# Minibinder mutations against a Pontibacter DUF4168 protein

The target is a DUF4168 domain-containing protein from Pontibacter.

Target sequence: MELTKKVKGTIATAFVMASMCFGSAASAQGTATPQPQNQQQQIEDFSDEELKTFVQASAKAMTVQQKSQEEMMAVIEKENLSIDKFNEMIQAHQQQKLEEIEATPEEMAAFNTAAQQIVEMQPKVQEEVQQAIEEEGLTVDKFERIMLAYQQNPAVQAKVNELAEQMQ

Starting binder: EEEEEEEEEEEEEEFSLEISFAFLMLQLYIKRGGSPPSLLEILEELKEAAEEIGNPKVIFMYNIYKFLLKEEIEEQNQ

Predicted structure:
Amino acid sequence: MELTKKVKGTIATAFVMASMCFGSAASAQGTATPQPQNQQQQIEDFSDEELKTFVQASAKAMTVQQKSQEEMMAVIEKENLSIDKFNEMIQAHQQQKLEEIEATPEEMAAFNTAAQQIVEMQPKVQEEVQQAIEEEGLTVDKFERIMLAYQQNPAVQAKVNELAEQMQ
Amino acid sequence: EEEEEEEEEEEEEEFSLEISFAFLMLQLYIKRGGSPPSLLEILEELKEAAEEIGNPKVIFMYNIYKFLLKEEIEEQNQ
Repeated sequence: MELTKKVKGTIATAFVMASMCFGSAASAQGTATPQPQNQQQQIEDFSDEELKTFVQASAKAMTVQQKSQEEMMAVIEKENLSIDKFNEMIQAHQQQKLEEIEATPEEMAAFNTAAQQIVEMQPKVQEEVQQAIEEEGLTVDKFERIMLAYQQNPAVQAKVNELAEQMQ
Repeated sequence: EEEEEEEEEEEEEEFSLEISFAFLMLQLYIKRGGSPPSLLEILEELKEAAEEIGNPKVIFMYNIYKFLLKEEIEEQNQ
């Protein structure tokens, strides 16, 4: 039962719900804020100009991230390991069951080499993402606050989506 | 012109905006020390999304970030 086409659109909605569940973990403890309007202030703190800059910064950051994805996959393929096999092995590794996986010695060496290279790539990728955001005129802190507001507030989400469509 | 579509074609390599934001959030937060429950929950929702979409690239990126986050959590627990 694969409703493949519809699922792609629905998944985006599910992600927003998950973020809302945890966005106020501190609030759940110190609770019952007399001003649940903190989310409203986040909207008021973000002018249309700031949201436009956020969309521009997001587009640049996503390009950097897509490039890093391609580079990581290339590292794995250079070791003659398929992405599907890598996915299987890294999942098993995280469960401390890598030794139970059916893999040749060559595949095991390729996995270890690729995983190490991917870890070593991450500081550069993180720096490039941060630079892409800052080059558009946002601090990383402001970018993160708008991102959280996007995920928690339907009004912010709608406005960002509208701006992203206009800038295509 | 024939369509020689591969069955596991990547009709589009482009992630939805929401999935892309999730990966960016993980990329930005993973080195902050501590691992707030919101990051773990984002990973669980991404897992479900990746499996439903079936895009190998989404699954790959999910696995990478899950691995990297687990490494950070374990360093923190030292």

All structures and outcomes here were computed, so any change in binding is a prediction that has not been measured.

## The helix 3 face and the interface edges

The first mutant combined E45K in binder helix 2 with I64L in helix 3, and predicted affinity stayed level. E45 had only grazed target A14, and lysine found no stable partner. I64 had rested against target F86 and I118, while leucine kept I118 and exchanged F86 for M72 as the binder shifted. This patch seemed to accept either branched hydrophobic side chain, but the starting design remained the reference, the best design so far.

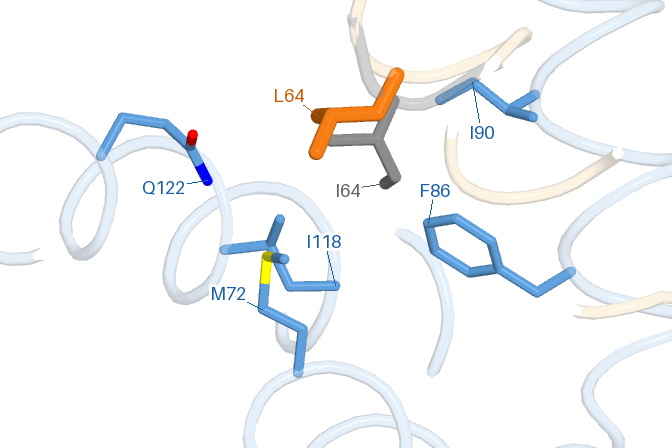
I64L near target M72, F86 and I118, with the old side chain gray, the new one orange and target residues blue. Throughout, dashed lines are the polar contacts of just the one model drawn; some don't hold up in repeat predictions, and the text doesn't count them.

E18D, in helix 1, made no real difference to the calculation. Glutamate had brushed target Y150 and Q157, whereas the shorter aspartate lay against I11 and hydrogen-bonded to the backbone of A12. Those new contacts brought no net benefit, and the mutation was dropped.

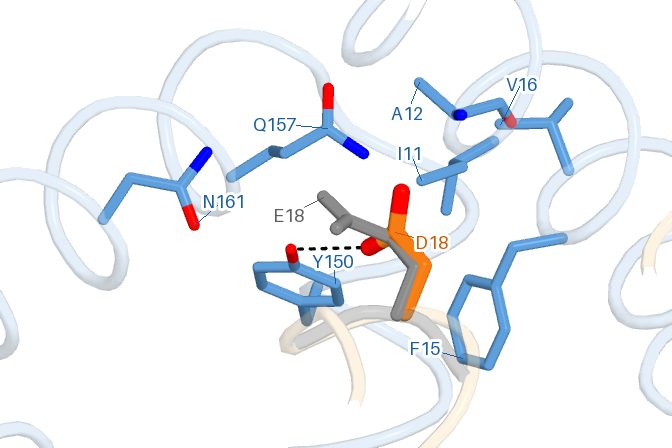
E18D with target I11, A12, Y150 and Q157.

With F15Y, in the loop before helix 1, the prediction was again a tie. Phenylalanine had no lasting contact, and the added hydroxyl hydrogen-bonded to target Q69. An exposed hydrogen bond often just replaces one to water, which may explain why the reference held.

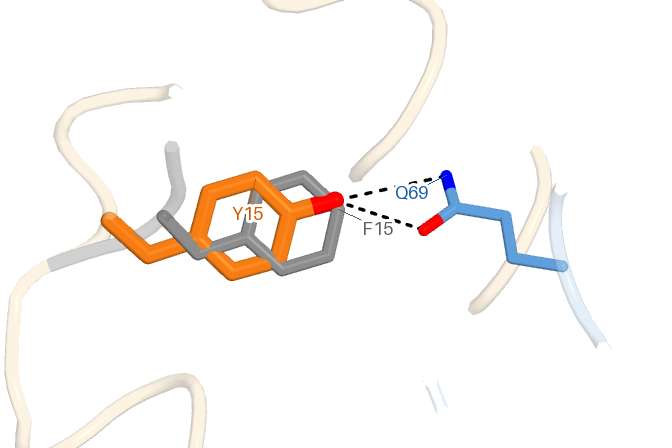
F15Y beside target Q69.

E75R, near the end of helix 3, came out ahead in the prediction. Neither side chain touched the target steadily, although elsewhere binder F21 gained target F15 and binder Q27 formed a hydrogen bond to target Q122. Charge reversal might have suited this rather acidic target, but the local contacts did not explain the gain. This mutant became the reference.

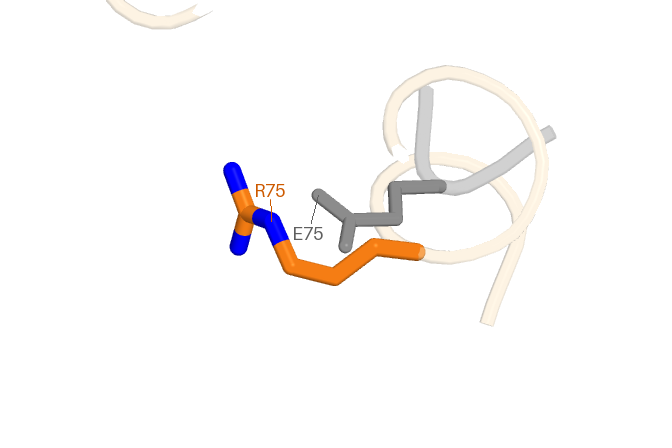
E75R, with no target residue close enough to be drawn.

## The hydrophobic contacts of helices 1 and 3

Predicted affinity decreased with L28T in helix 1. Leucine had nestled among target V129, Q130, I133, V140 and F143, with a backbone hydrogen bond to Q126. Threonine only skimmed target Q126, V129 and E144, and the binder moved. Being shorter and partly polar, it probably could not fill this largely nonpolar pocket, so L28 stayed.

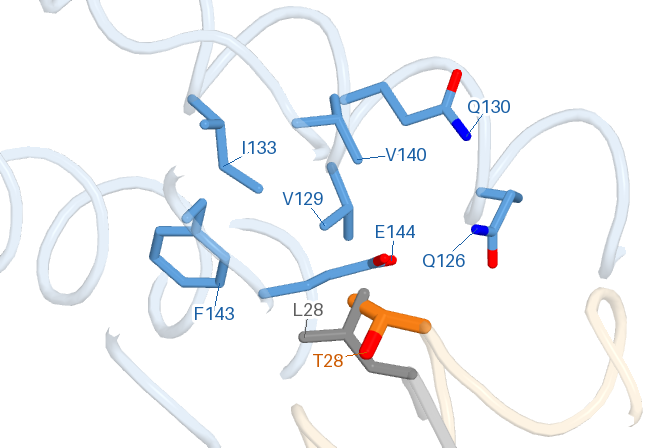
L28T with target Q126, V129, I133, V140 and F143.

The calculation was indifferent to L17M, early in helix 1. Leucine had leaned on target Y150, while the more flexible methionine made only glancing contact with M62, Y150 and N161. Snug packing here appeared to matter little, and the reference was kept.

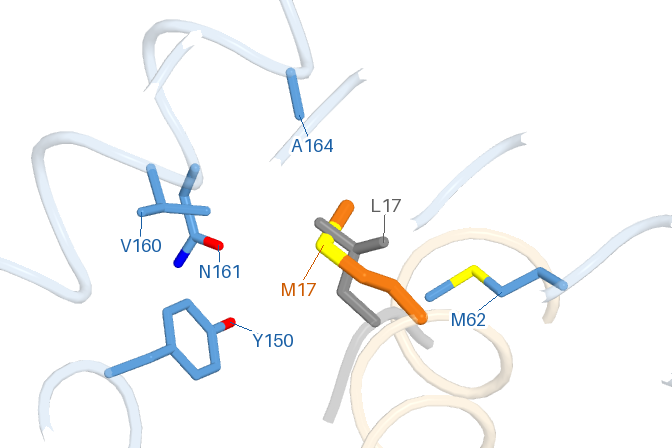
L17M near target M62, Y150 and N161.

Next came F60Y and I64G together in helix 3, and the modelled interface deteriorated. F60 had been surrounded by target Q69, M72, M73, I76, I83 and F86. Tyrosine retained only M73 and I83 of these and added N87, while glycine gave up the contacts of I64 with target M72, F86 and I118. A hydroxyl is costly to bury, and glycine both leaves a cavity and weakens a helix. Either could have been responsible, and neither was retained.

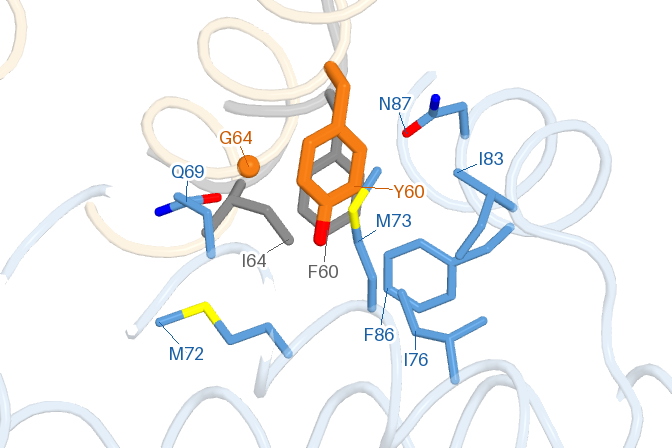
F60Y and I64G with target M72, M73, I76, I83 and F86.

Pairing F21L in helix 1 with E45Q in helix 2 left predicted affinity about where it was. The F21 ring had spanned target F15, F54, M62, M147 and Y150, of which leucine reached just M62 and Y150. Glutamine also loosened the contact that E45 made in this reference with target T10, I11 and A14. The contacts did not show why these losses were tolerated, and the reference stood.

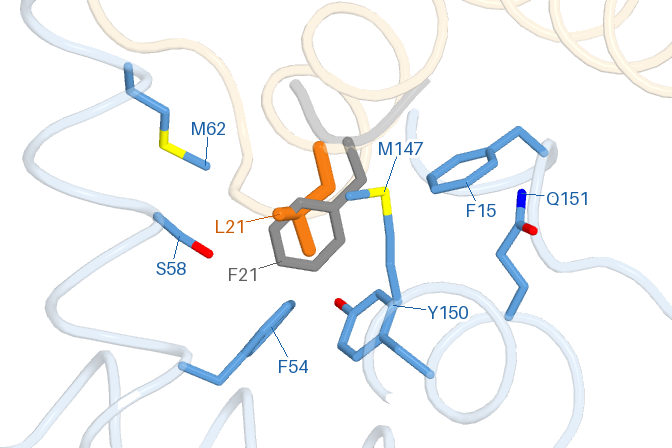
F21L with target F15, F54, M62, M147 and Y150.

M25K, in helix 1, was favored by the calculation. Methionine had touched target F15, E144 and M147. In a shifted pose, lysine still lay along M147 and added a hydrogen bond to Q151, while binder R32 gained one to target Q130. Lysine has a long nonpolar stem and a charged tip, which plausibly suited a spot where hydrophobic surface meets polar surface. M25K joined E75R in the reference.

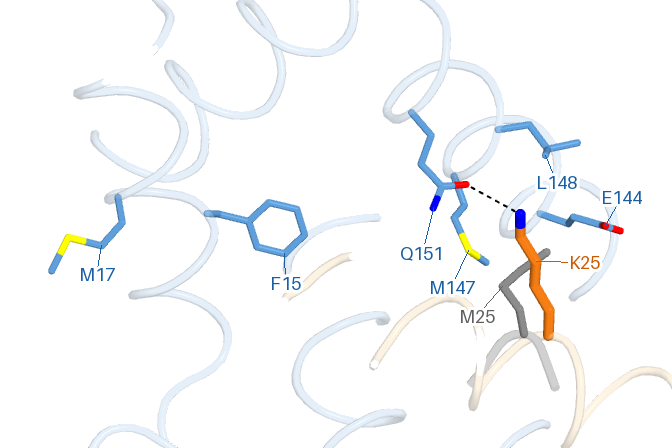
M25K near target F15, E144, M147 and Q151.

## The N-terminal loop, the rim and the middle of helix 1

E13R, in the N-terminal loop, came out behind in the prediction. Neither residue had a steady target partner, though binder L28 lost touch with target Q130 and V140. The cause was unclear, but replacing an acid with a base was evidently no general recipe, and E13 stayed.

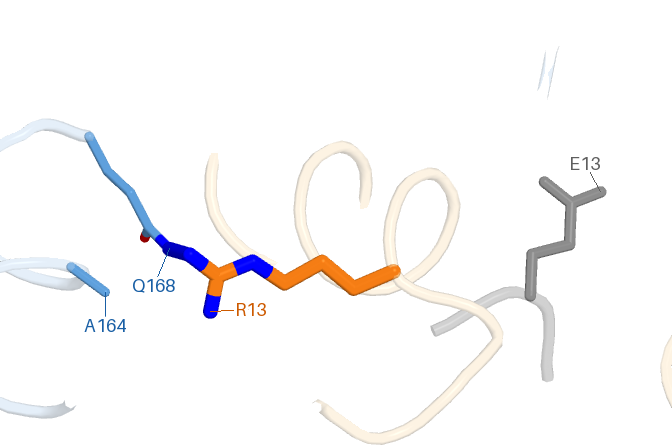
E13R near target A164 and Q168, with the old binder laid onto the new pose.

When S20M in helix 1 was combined with K66L in helix 3, the modelled interface improved. The partners were unchanged, target M62 for position 20 and target Q94 for position 66. Binder F67 gained target H93, while several hydrogen bonds elsewhere disappeared. Methionine offers more nonpolar surface than serine, and leucine avoids placing a charge at the contact, so better packing may have outweighed those losses. Their separate effects were unknown, and both entered the reference.

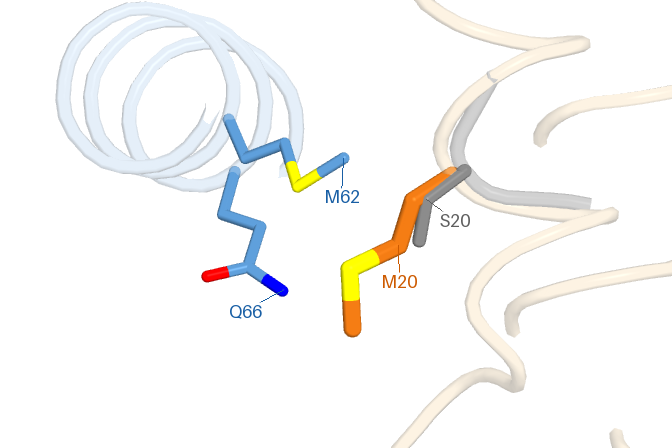
S20M beside target M62 and Q66.

L28T was then made on this updated reference, and predicted affinity decreased sharply. Leucine had contacted target V129, Q130 and V140 and made its backbone hydrogen bond to Q126, whereas threonine held on to nothing. The binder shifted, with its L17 leaving target F15 and Y150 and its F21 leaving target M62. This suggested that L28 helped seat the whole helix, and it was retained.

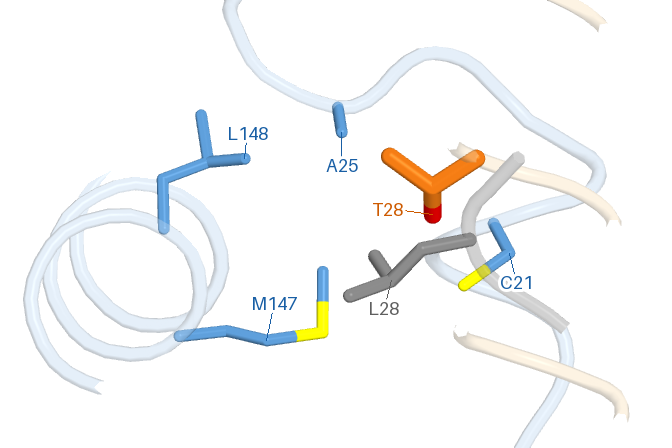
L28T with target C21, A25, M147 and L148, the old binder laid onto the new pose.

The calculation disfavored a mutant carrying E14K in the N-terminal loop and F21L in helix 1. E14 had rested against target K8, a contact that lysine lost, perhaps through charge repulsion. Leucine at 21 kept target F15, M62, M147 and Y150 but missed F54 and Q151, and the pose moved. Since F21L had been tolerated in another pairing, the smaller side chain could not simply be blamed. Both mutations were discarded.

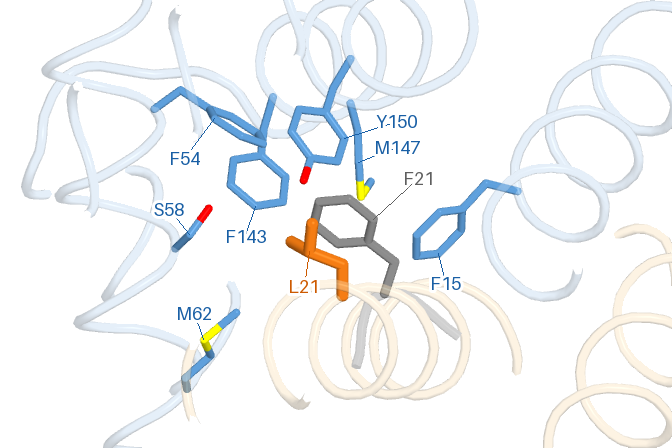
F21L among target F15, F54, M62, M147 and Y150.

E13R in the loop together with Q27D in helix 1 also came out behind in the prediction. Position 13 again lacked a stable contact. Q27 had hydrogen-bonded to target Q122 and lain against V125, while the shorter aspartate bonded to Q65 in an altered pose. Because E13R had already been unfavorable alone, the cost of Q27D remained uncertain, and the reference was unchanged.

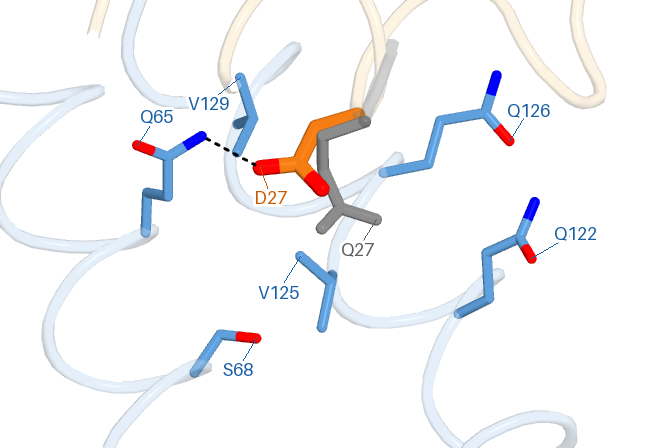
Q27D with target Q65, Q122, V125 and Q126.

L24V, in the middle of helix 1, neither raised nor lowered predicted affinity appreciably. Leucine had touched target A61, M62, Q65 and F143, and the smaller valine kept only F143. The binder resettled, bringing its I19 onto target Q65 and its M20 onto target S58, which may have compensated. The reference kept L24.

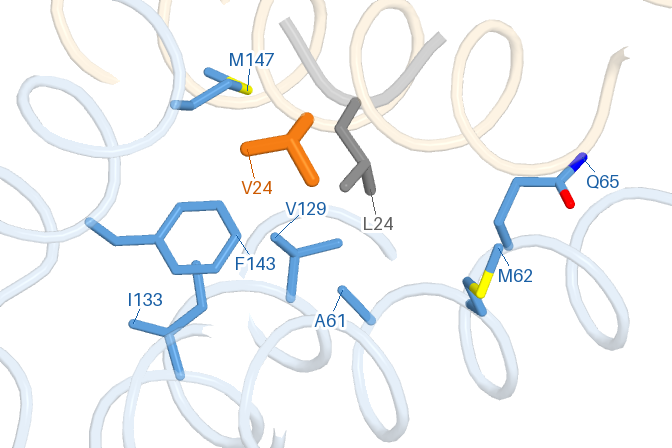
L24V with target A61, M62, Q65 and F143.

## Around target M73 and M147

With F21L in helix 1 and F60L in helix 3, the modelled interface deteriorated. Leucine at 21 held only target M62 out of the broad patch the ring had covered. Leucine at 60 lost target M72 but kept M73, I76, I83, F86 and N87, adding a backbone hydrogen bond to N87. Removing both rings probably left too little hydrophobic bulk, although the penalty could not be divided between them. Both phenylalanines stayed.

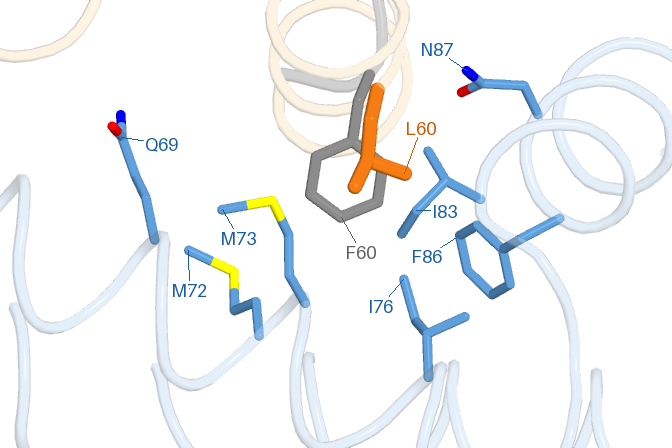
F60L with target M72, M73, I76, I83, F86 and N87.

K57R, early in helix 3, drew level with the reference in the prediction. Lysine had lain across target Q69 and M73, and arginine kept M73 alone. Either long basic side chain seemed adequate at this edge, and the mutation was not adopted.

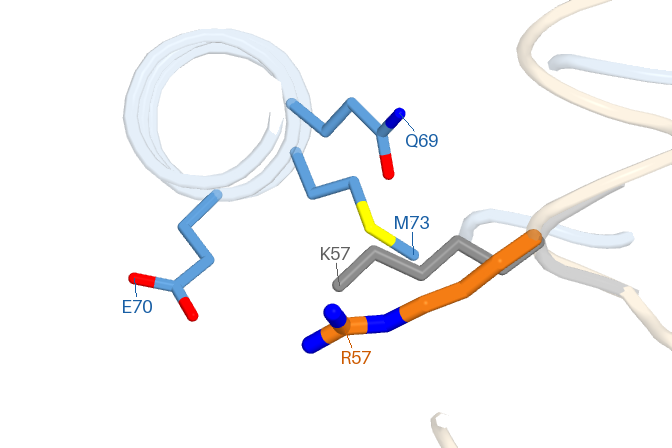
K57R near target Q69, E70 and M73.

K25N, in helix 1, was strongly disfavored by the calculation. Lysine had packed along target M147 and hydrogen-bonded to Q151, but asparagine scarcely reached M147 and lost that bond. The binder shifted, and a new salt bridge from its R32 to target E144 did not make up the difference. Methionine and lysine both have a length that asparagine lacks, suggesting that this position needed reach first and benefited from a polar tip second. K25 was kept.

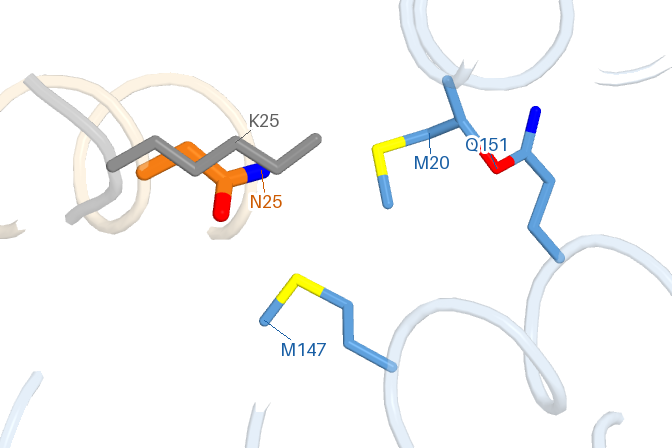
K25N with target M20, M147 and Q151.

## The interface as a whole

The best design carried S20M, M25K, K66L and E75R. It came out far ahead of the starting binder in the prediction, with a confidently modelled interface.

Final binder: EEEEEEEEEEEEEEFSLEIMFAFLKLQLYIKRGGSPPSLLEILEELKEAAEEIGNPKVIFMYNIYLFLLKEEIERQNQ

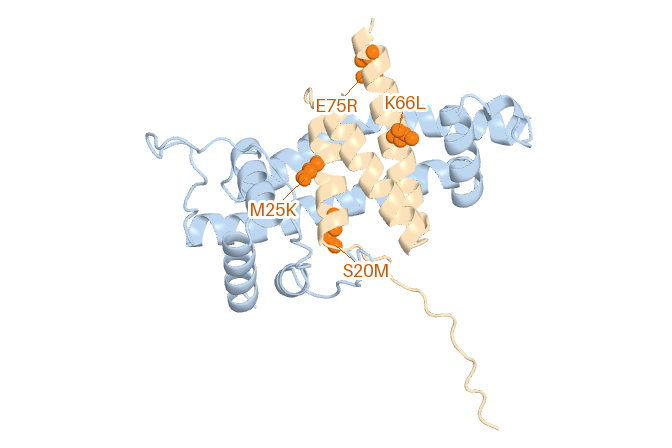
The final complex, with the target pale blue, the binder pale orange and the side chains that differ from the start as orange spheres.

For this target, the predictions favored hydrophobic faces on binder helices 1 and 3, bordered by polar contacts. On helix 1, the clearest preferences were leucine at 28, against target V129 and V140, and a long side chain at 25, best met by lysine running along target M147 to Q151. Binder F21 covered the patch around target F54, M62 and Y150, and although leucine was tolerated there once, it never came out ahead. Position 24 accepted leucine or valine.

On helix 3, the calculation favored keeping F60 in the pocket lined by target M72, M73, I76, I83 and F86, with isoleucine or leucine at 64 against target I118, though these positions were only changed in double mutants. Binder F67 and L68 extended that face toward target V119 but were never varied. Methionine at 20 and leucine at 66 were favored as a pair, and arginine at 75 was favored without a steady contact.

The predictions argued most strongly against short polar residues at 25 and 28. They also disfavored arginine at 13, tyrosine at 60 combined with glycine at 64, and replacing the rings at 21 and 60 together. Extra hydrogen bonds from peripheral binder positions 15 and 18 brought no predicted gain.